User: The target is the bacterial Clp protease adapter protein ClpS: MSTEQPAVTVRPAVSFAVASDEELERPYRVIVQNDDVTPMDFVVIVLRVFFGLDLARAEQVMLTAHYEGRALVTVLPLQEAQERVYQAHHAAREAGYPLTFYLEPDEQ

The starting binder is a nanobody, numbered sequentially along its chain: EVQLVESGGGLVQPGRSLTLSCAASGFTSSINLMGWYRQAPGKQRELVAAIMPGITHYADSVKGRFTISRDNAKNSIYLQMNSLRPEDTALYYCAAVSFREVKWYWGQGTQVTVSS

Predicted complex (target, then binder):
């Protein structure tokens, strides 16, 4: 039987290679994507626990994702962003939800 | 109902260590995640550390100094706090979360004061 582990998606800056130490420190936008399954209050829990948002910010981000399809959660160095997204995905999949985050380079 | 009771707080000098304990009782089978939050006077409550199967998570300010652990047989979590600093002074709360109920449970808090 095959099981699928949550994975961190890094949109376009790093595709196949182990990221260099310099790249791991570069800022990336953490984006949460809306889905029609995950309860809104669960999204808020994940944002507060794994991304350190206070309740008001987490609710704002959750509502933005709900109404606009996606929302900026925060900006973090790539290494930290990957770790926190992995943790958020793991929690979501353990709860049975498809909640998904992805990373984009924080373009200047 | 889930009840959380913290212990282990106190007054210590900078650079020293403390271990906090939190015992959970009641209907604990619905709890997915437990952790520690802290609140200093005049500040918002902030996450310190969280634990669930397969994951530990720490606030940046405590990484490398604090370690969260869980003893499932005792329904307890612990926070080992090493290299304490004055800015760690706060009321520390045990927290538990049920993902299915979307509900937080909180302890009463235990005071940690780091002062020379």
């Amino acid at each position: 039987m095959s099981t699928e582990q949550p994975a961190v998606t890094v949109r376009p800056a790093v595709s196949f290679a182990v990221a260099s130490d310099e790249e791991l420190e570069r800022p990336y936008r953490v984006i949460v994507q809306n889905d029609d399954v995950t309860p809104m209050d669960f999204v808020v829990i994940v944002l507060r626990v794994f991304f350190g948002l206070d309740l008001a910010r987490a609710e704002q981000v959750m509502l933005t994702a709900h109404y606009e399809g996606r929302a900026l959660v925060t900006v973090l160095p790539l290494q930290e962003a990957q770790e926190r997204v992995y943790q958020a995905h793991h929690a979501a999949r353990e709860a049975g939800y498809p909640l998904t985050f992805y990373l984009e380079p924080d373009e200047q | 109902e889930v009840q959380l009771v913290e212990s282990g707080g106190g007054l210590v000098q900078p650079g020293r260590s403390l271990t906090l304990s939190c015992a959970a009782s009641g209907f604990t089978s619905s709890i997915n995640l437990m952790g520690w939050y802290r609140q200093a006077p005049g500040k918002q409550r902030e996450l310190v550390a969280a634990i669930m199967p397969g994951i530990t998570h720490y606030a940046d300010s405590v990484k490398g100094r604090f370690t969260i652990s869980r003893d499932n047989a005792k329904n307890s979590i612990y926070l080992q706090m090493n290299s304490l600093r004055p800015e760690d002074t706060a009321l520390y709360y045990c927290a538990a979360v049920s993902f299915r109920e979307v509900k937080w449970y909180w302890g009463q808090g235990t005071q940690v004061t780091v002062s020379s």

Where do they meet?

Model: On a mostly helical surface of ClpS. The binder's CDR3 loop covers target Asp41, Phe42, Ile45, Val49, Ala91 and Ala95, while CDR2 reaches from target Val49 and Phe50 across Arg84, Gln87, His90, Ala91 and Glu94. All structures and outcomes here are computed predictions, not assay measurements.

User: Which way does affinity move with the binder mutations P53Y and V102S?

Model: Sharply downward, in the prediction. Pro53 in CDR2 grazes target His90 and Glu94, and Val102 in CDR3 rests against target Asp41. The mutant has no reliable pose, and neither mutation can be blamed alone.

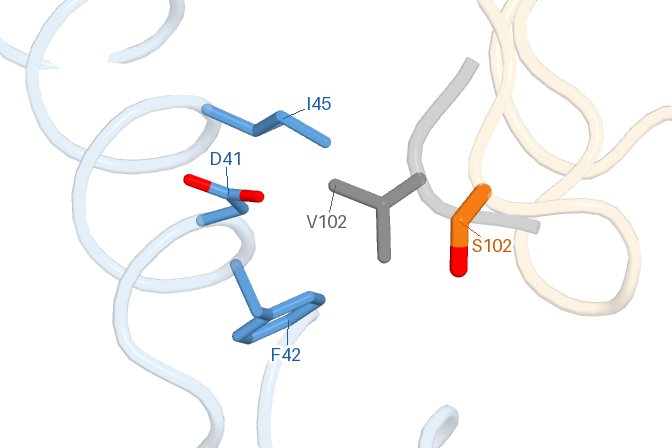
V102S overlaid on the earlier pose near target Asp41, Phe42 and Ile45, with the old side chain gray, the new one orange and target residues blue. Here and below, any dashes link polar atoms that lie close in one sampled model; the description keeps to bonds found in a majority of the models.

User: If M52W and V97Y are made, does binding suffer?

Model: Yes, predicted binding suffers greatly. Binder Met52 lies against target Ala91 and Glu94, and binder Val97 against target Ile45. Two large rings may overcrowd these spots, though the mutant's placement is too uncertain to tell.

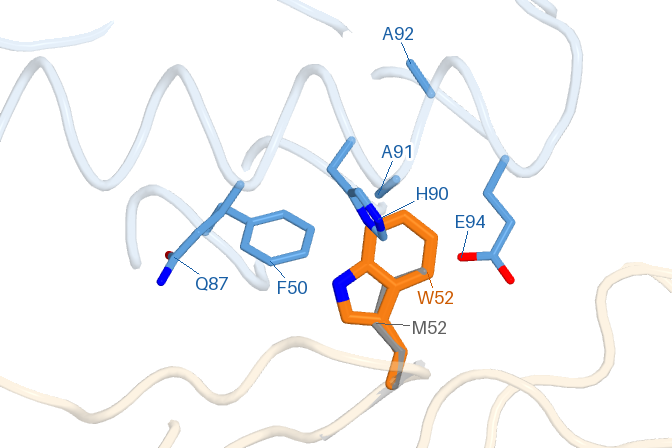
M52W overlaid on the earlier pose near target His90, Ala91 and Glu94.

User: Can A50L be regarded as beneficial?

Model: No, it is predicted to be detrimental. Binder Ala50 in CDR2 just brushes target Val49. No dependable pose emerges with leucine, which may need more room than is available.

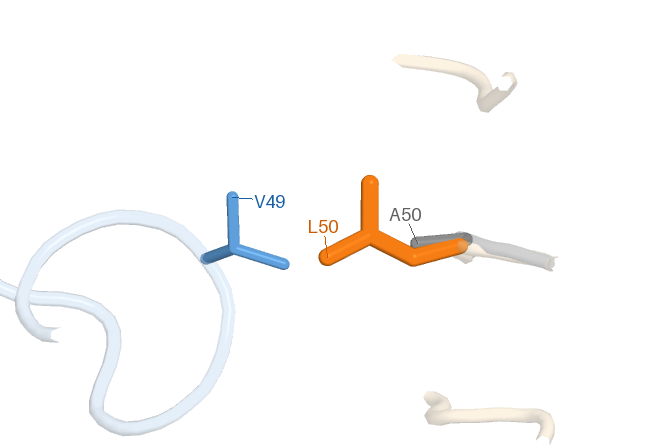
A50L overlaid on the earlier pose near target Val49.

User: Does I55K sacrifice binding strength?

Model: Yes, much of the predicted strength goes. Ile55 in CDR2 leans on target Gln87 and His90. Lysine's contacts are uncertain, but a flexible, charged chain plausibly substitutes poorly for that compact hydrocarbon.

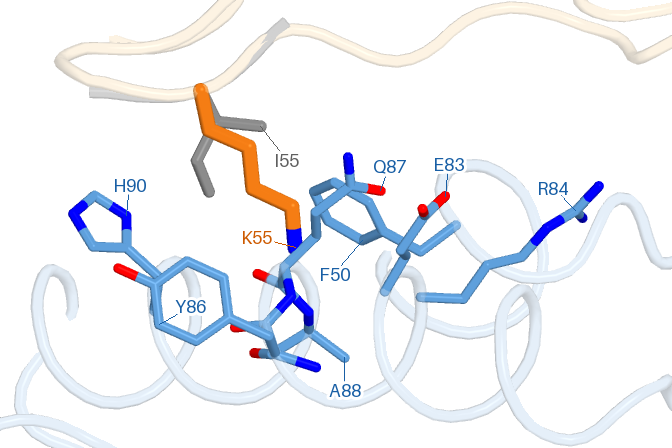
I55K overlaid on the earlier pose near target Arg84, Gln87 and His90.

User: Where does affinity go with W104V?

Model: Downward, as modelled. Trp104 in CDR3 covers target Ile45 and Val49. The mutant cannot be placed reliably, but valine is probably too small to span this hydrophobic patch.

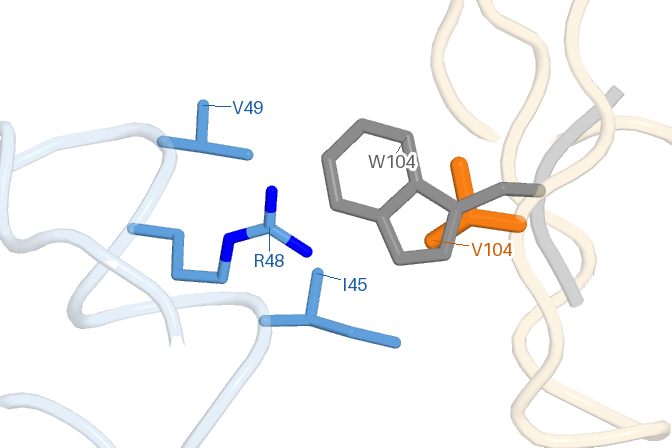
W104V with target Ile45, Arg48 and Val49.

User: Would binding suffer with H57F?

Model: No, it is expected to hold about steady, so the start remains the running best. His57 in CDR2 hydrogen-bonds to the target's Val49 backbone and Gln87, and touches its Phe50 and Arg84. Phenylalanine sits against target Val49, Phe50 and Gln87 without those bonds, and binder Thr56 also loses its backbone bond to Gln87. Nonpolar contact seems to compensate.

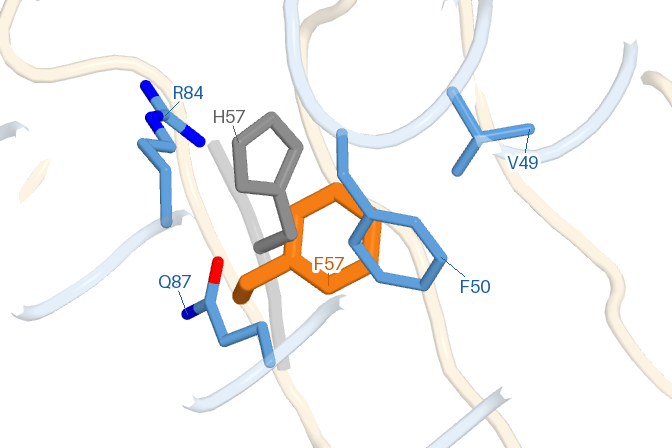
H57F with target Val49, Phe50, Arg84 and Gln87.

User: Is A50F beneficial for engaging the target?

Model: No, it is computed to be detrimental. A ring replaces the binder methyl group beside target Val49, and the pose becomes uncertain. Together with the leucine result, this suggests that space is tight.

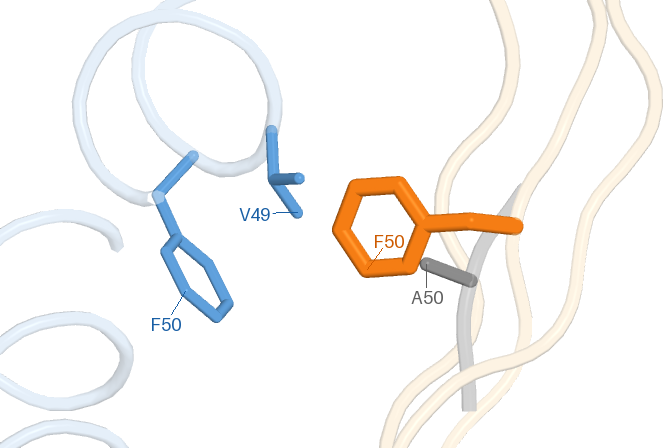
Binder A50F with target Val49 and Phe50.

User: Does L33T cost binding strength?

Model: Yes, the predicted loss is large. Leu33 in CDR1 only skims target Val49 and Phe50, and the mutant has no trustworthy pose, so contacts hardly explain the size. Smaller, more polar threonine may cover the patch poorly or give nearby loops less support.

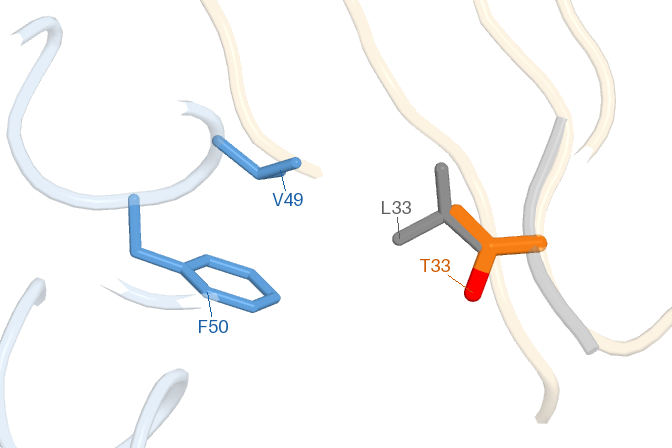
L33T overlaid on the earlier pose near target Val49 and Phe50.

User: Which direction does affinity take with H57D and F99S?

Model: Steeply downward in the prediction, with no settled pose. Phe99 in CDR3 nestles against target Phe42, Ala91 and Ala95. Serine removes that ring, while aspartate brings a charge to where binder His57 meets target Val49 and Phe50. Either could hurt.

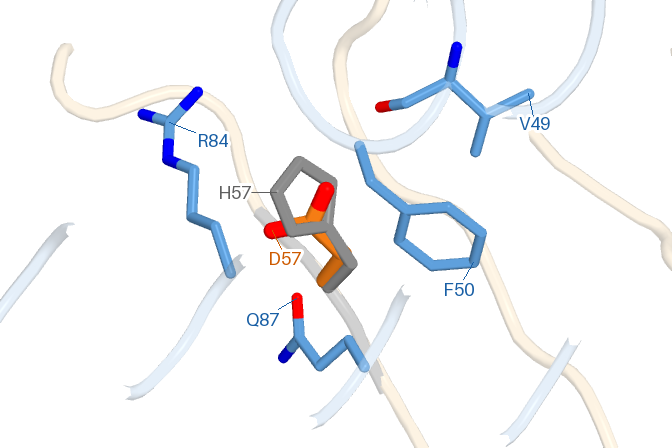
H57D overlaid on the earlier pose near target Val49, Phe50, Arg84 and Gln87.

User: If F99W is made, does binding suffer?

Model: No, modelled binding stays about level, and the mutation is not carried forward. Tryptophan keeps the contacts with target Phe42 and Ala95 but loses Ala91. A larger aromatic apparently fits without adding anything.

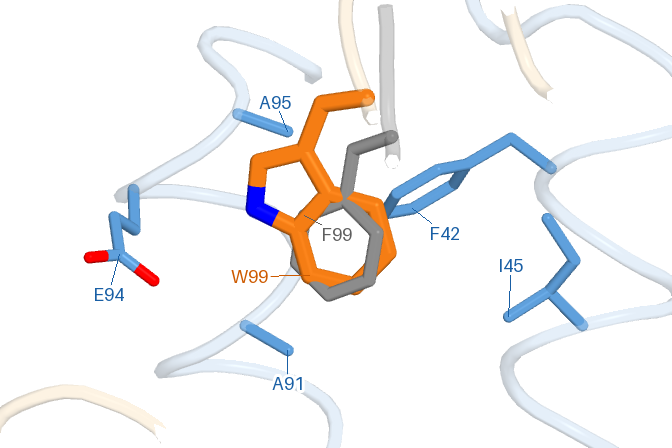
F99W with target Phe42, Ala91 and Ala95.

User: Can H57D with V97I be considered beneficial?

Model: No, the pair is predicted to be detrimental. Aspartate cannot donate hydrogen bonds as binder His57 can, and isoleucine adds bulk beside target Ile45. The new contacts are unclear, and this mutant cannot separate the two effects.

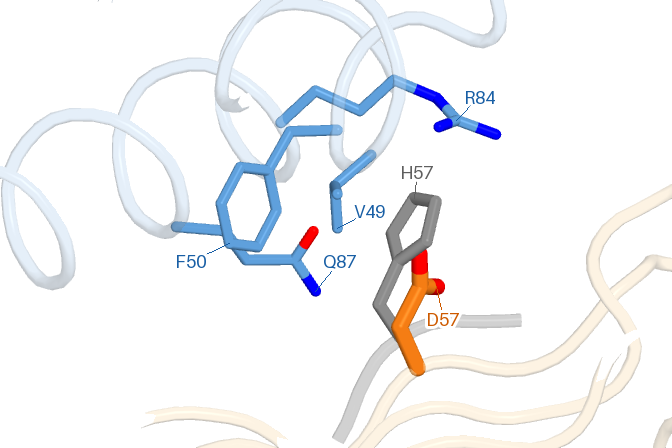
H57D with target Val49, Phe50, Arg84 and Gln87.

User: Do M52H and F99I sacrifice strength?

Model: Yes, computed strength falls a long way. Binder Met52 and Phe99 both touch target Ala91, so the pair may disturb neighbouring parts of one surface. No firm pose shows which matters more.

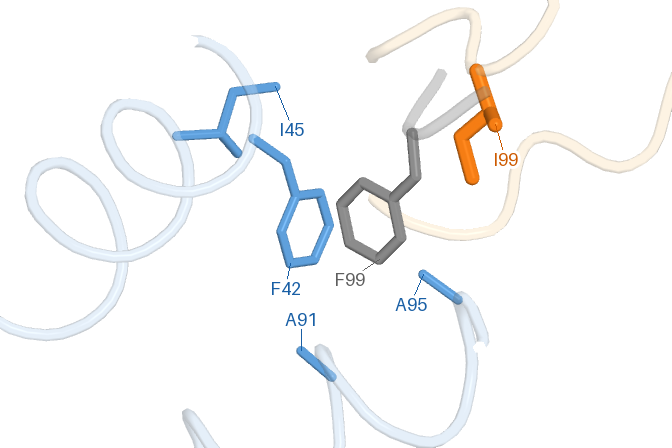
F99I overlaid on the earlier pose near target Phe42, Ala91 and Ala95.

User: How does affinity move with L33D and F99Y?

Model: Far downward, as predicted. Aspartate brings charge toward target Val49 and Phe50, and tyrosine adds a hydroxyl to the ring beside target Phe42. Polar groups plausibly suit these greasy surfaces badly, but the pose and each mutation's share are unresolved.

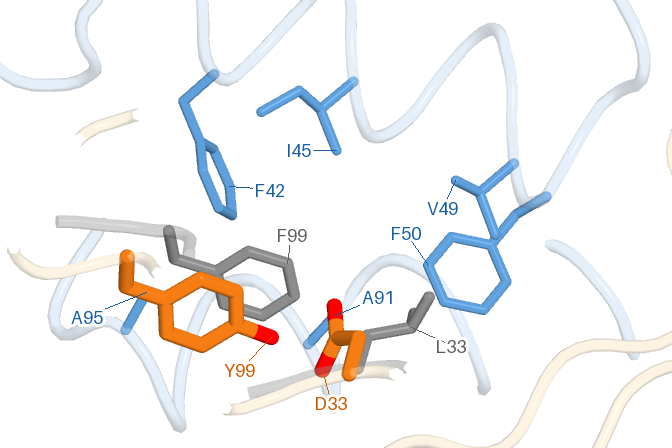
F99Y and L33D overlaid on the earlier pose near target Phe42, Val49, Phe50 and Ala95.

User: Would M52R make binding suffer?

Model: No, predicted binding is about the same, and the running best keeps methionine. Arginine retains the contact with target Ala91, hydrogen-bonds to His90 and forms a salt bridge with Glu94. However, binder Thr56 loses its bond to target Gln87, and binder Lys63 nears the like-charged target Arg84. Gains and costs may cancel.

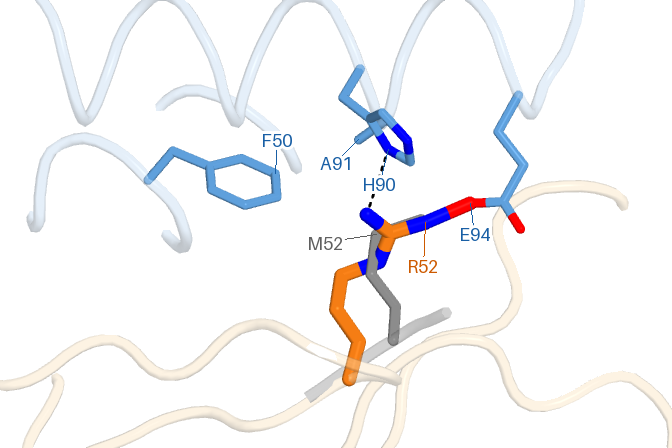
M52R with target His90, Ala91 and Glu94.

User: Are P53S and F99S beneficial together?

Model: No, they are expected to be highly detrimental. The binder loses a loop-stiffening proline near target His90 and the ring against target Phe42, and cannot be placed with confidence. Both F99S mutants fare badly, which suggests the ring matters, though neither isolates it.

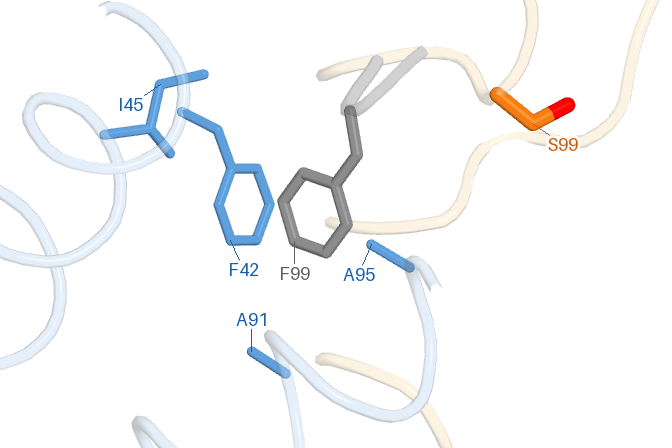
F99S overlaid on the earlier pose near target Phe42, Ala91 and Ala95.

User: Does I55S give up binding strength?

Model: Yes, predicted strength drops, and the pose is uncertain. Serine probably cannot match isoleucine's contact with target Gln87 and His90. With lysine also unfavorable, this position seems to prefer nonpolar bulk.

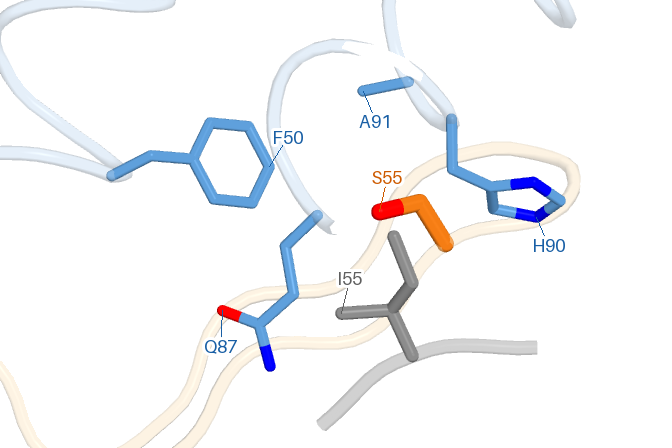
I55S with target Gln87 and His90.

User: Which way does affinity go with V102I?

Model: Upward in the prediction, making this mutant the running best. Valine touches target Asp41, whereas isoleucine also reaches Pro39. Its extra carbon likely extends the nonpolar contact onto that target loop.

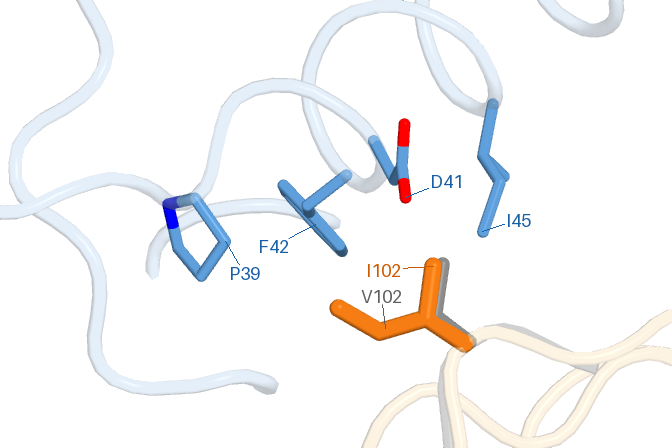
V102I with target Pro39, Asp41 and Phe42.

User: If V97I is added, does binding suffer?

Model: No, modelled binding improves, and V97I joins V102I in the running best. Both side chains lie against target Ile45, so no new partner explains the gain; isoleucine may simply fill the space better. This points to H57D as the liability in their earlier pairing, although the background now differs.

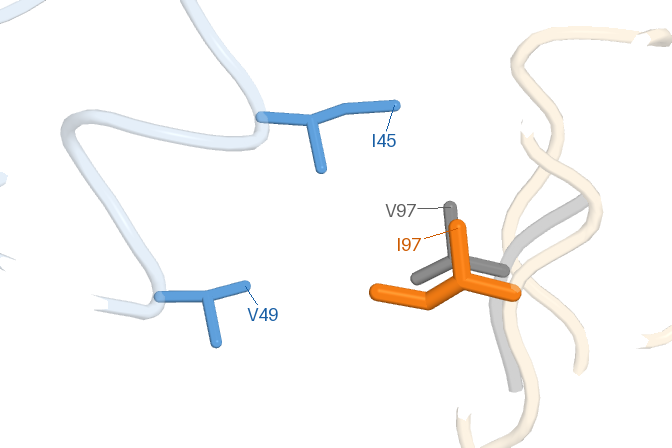
V97I with target Ile45 and Val49.

User: Can adding L33I and H57I be regarded as beneficial?

Model: Yes, the pair is predicted to be beneficial, and both are kept. Binder Ile33 settles against target Val49 and Phe50, which leucine only skims. Binder Ile57 keeps just the contact with target Phe50, giving up histidine's hydrogen bonds. Binder Met52 shifts from target Glu94 to Phe50, and framework Gln44 meets target Asp54. Binder Thr56 loses its bond to target Gln87, and binder Lys63 approaches target Arg84. Better burial of Phe50 may outweigh the polar losses, but neither mutation earns the credit alone.

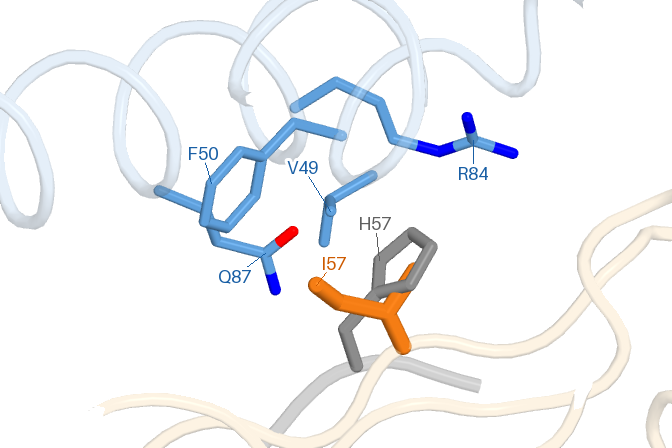
H57I with target Val49, Phe50, Arg84 and Gln87.

User: Which design is best overall?

Model: The one carrying L33I, H57I, V97I and V102I, which has a confidently modelled interface and is predicted to bind far better than the start.

Its sequence is: EVQLVESGGGLVQPGRSLTLSCAASGFTSSINIMGWYRQAPGKQRELVAAIMPGITIYADSVKGRFTISRDNAKNSIYLQMNSLRPEDTALYYCAAISFREIKWYWGQGTQVTVSS

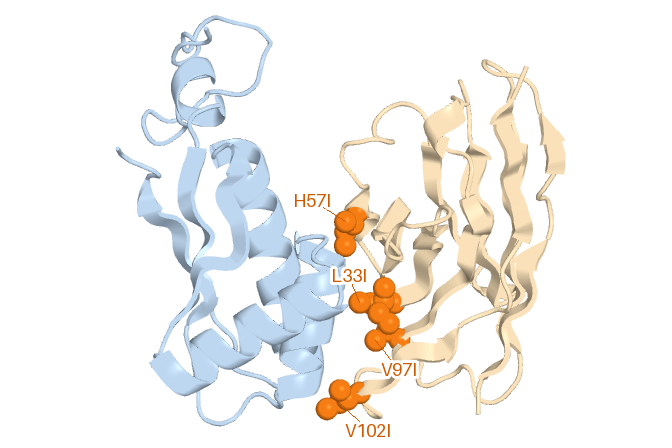
The whole final complex, with the target pale blue, the binder pale orange and side chains that differ from the start as orange spheres.

User: What does this target want from a binder?

Model: The predictions favor closely fitted hydrophobic side chains. Binder Ile33, Met52 and Ile57 gather around target Phe50, and binder Ile55 covers target Gln87 and His90. In CDR3, isoleucine suits position 97, against target Ile45, and position 102, against target Pro39, Asp41 and Phe42. Aromatics complete the surface: phenylalanine or tryptophan at 99 by target Phe42 and Ala95, and tryptophan at 104 over target Ile45 and Arg48.

Polar contacts seem more negotiable, since the hydrogen bonds at binder position 57 are dispensable and a salt bridge from 52 brings no net gain. In the binder, the predictions argue against enlarging Ala50, shrinking Trp104 or placing polar residues at 33 or 55. On evidence from paired mutations only, they also discourage aspartate at 57, replacing Pro53 and removing the ring at 99.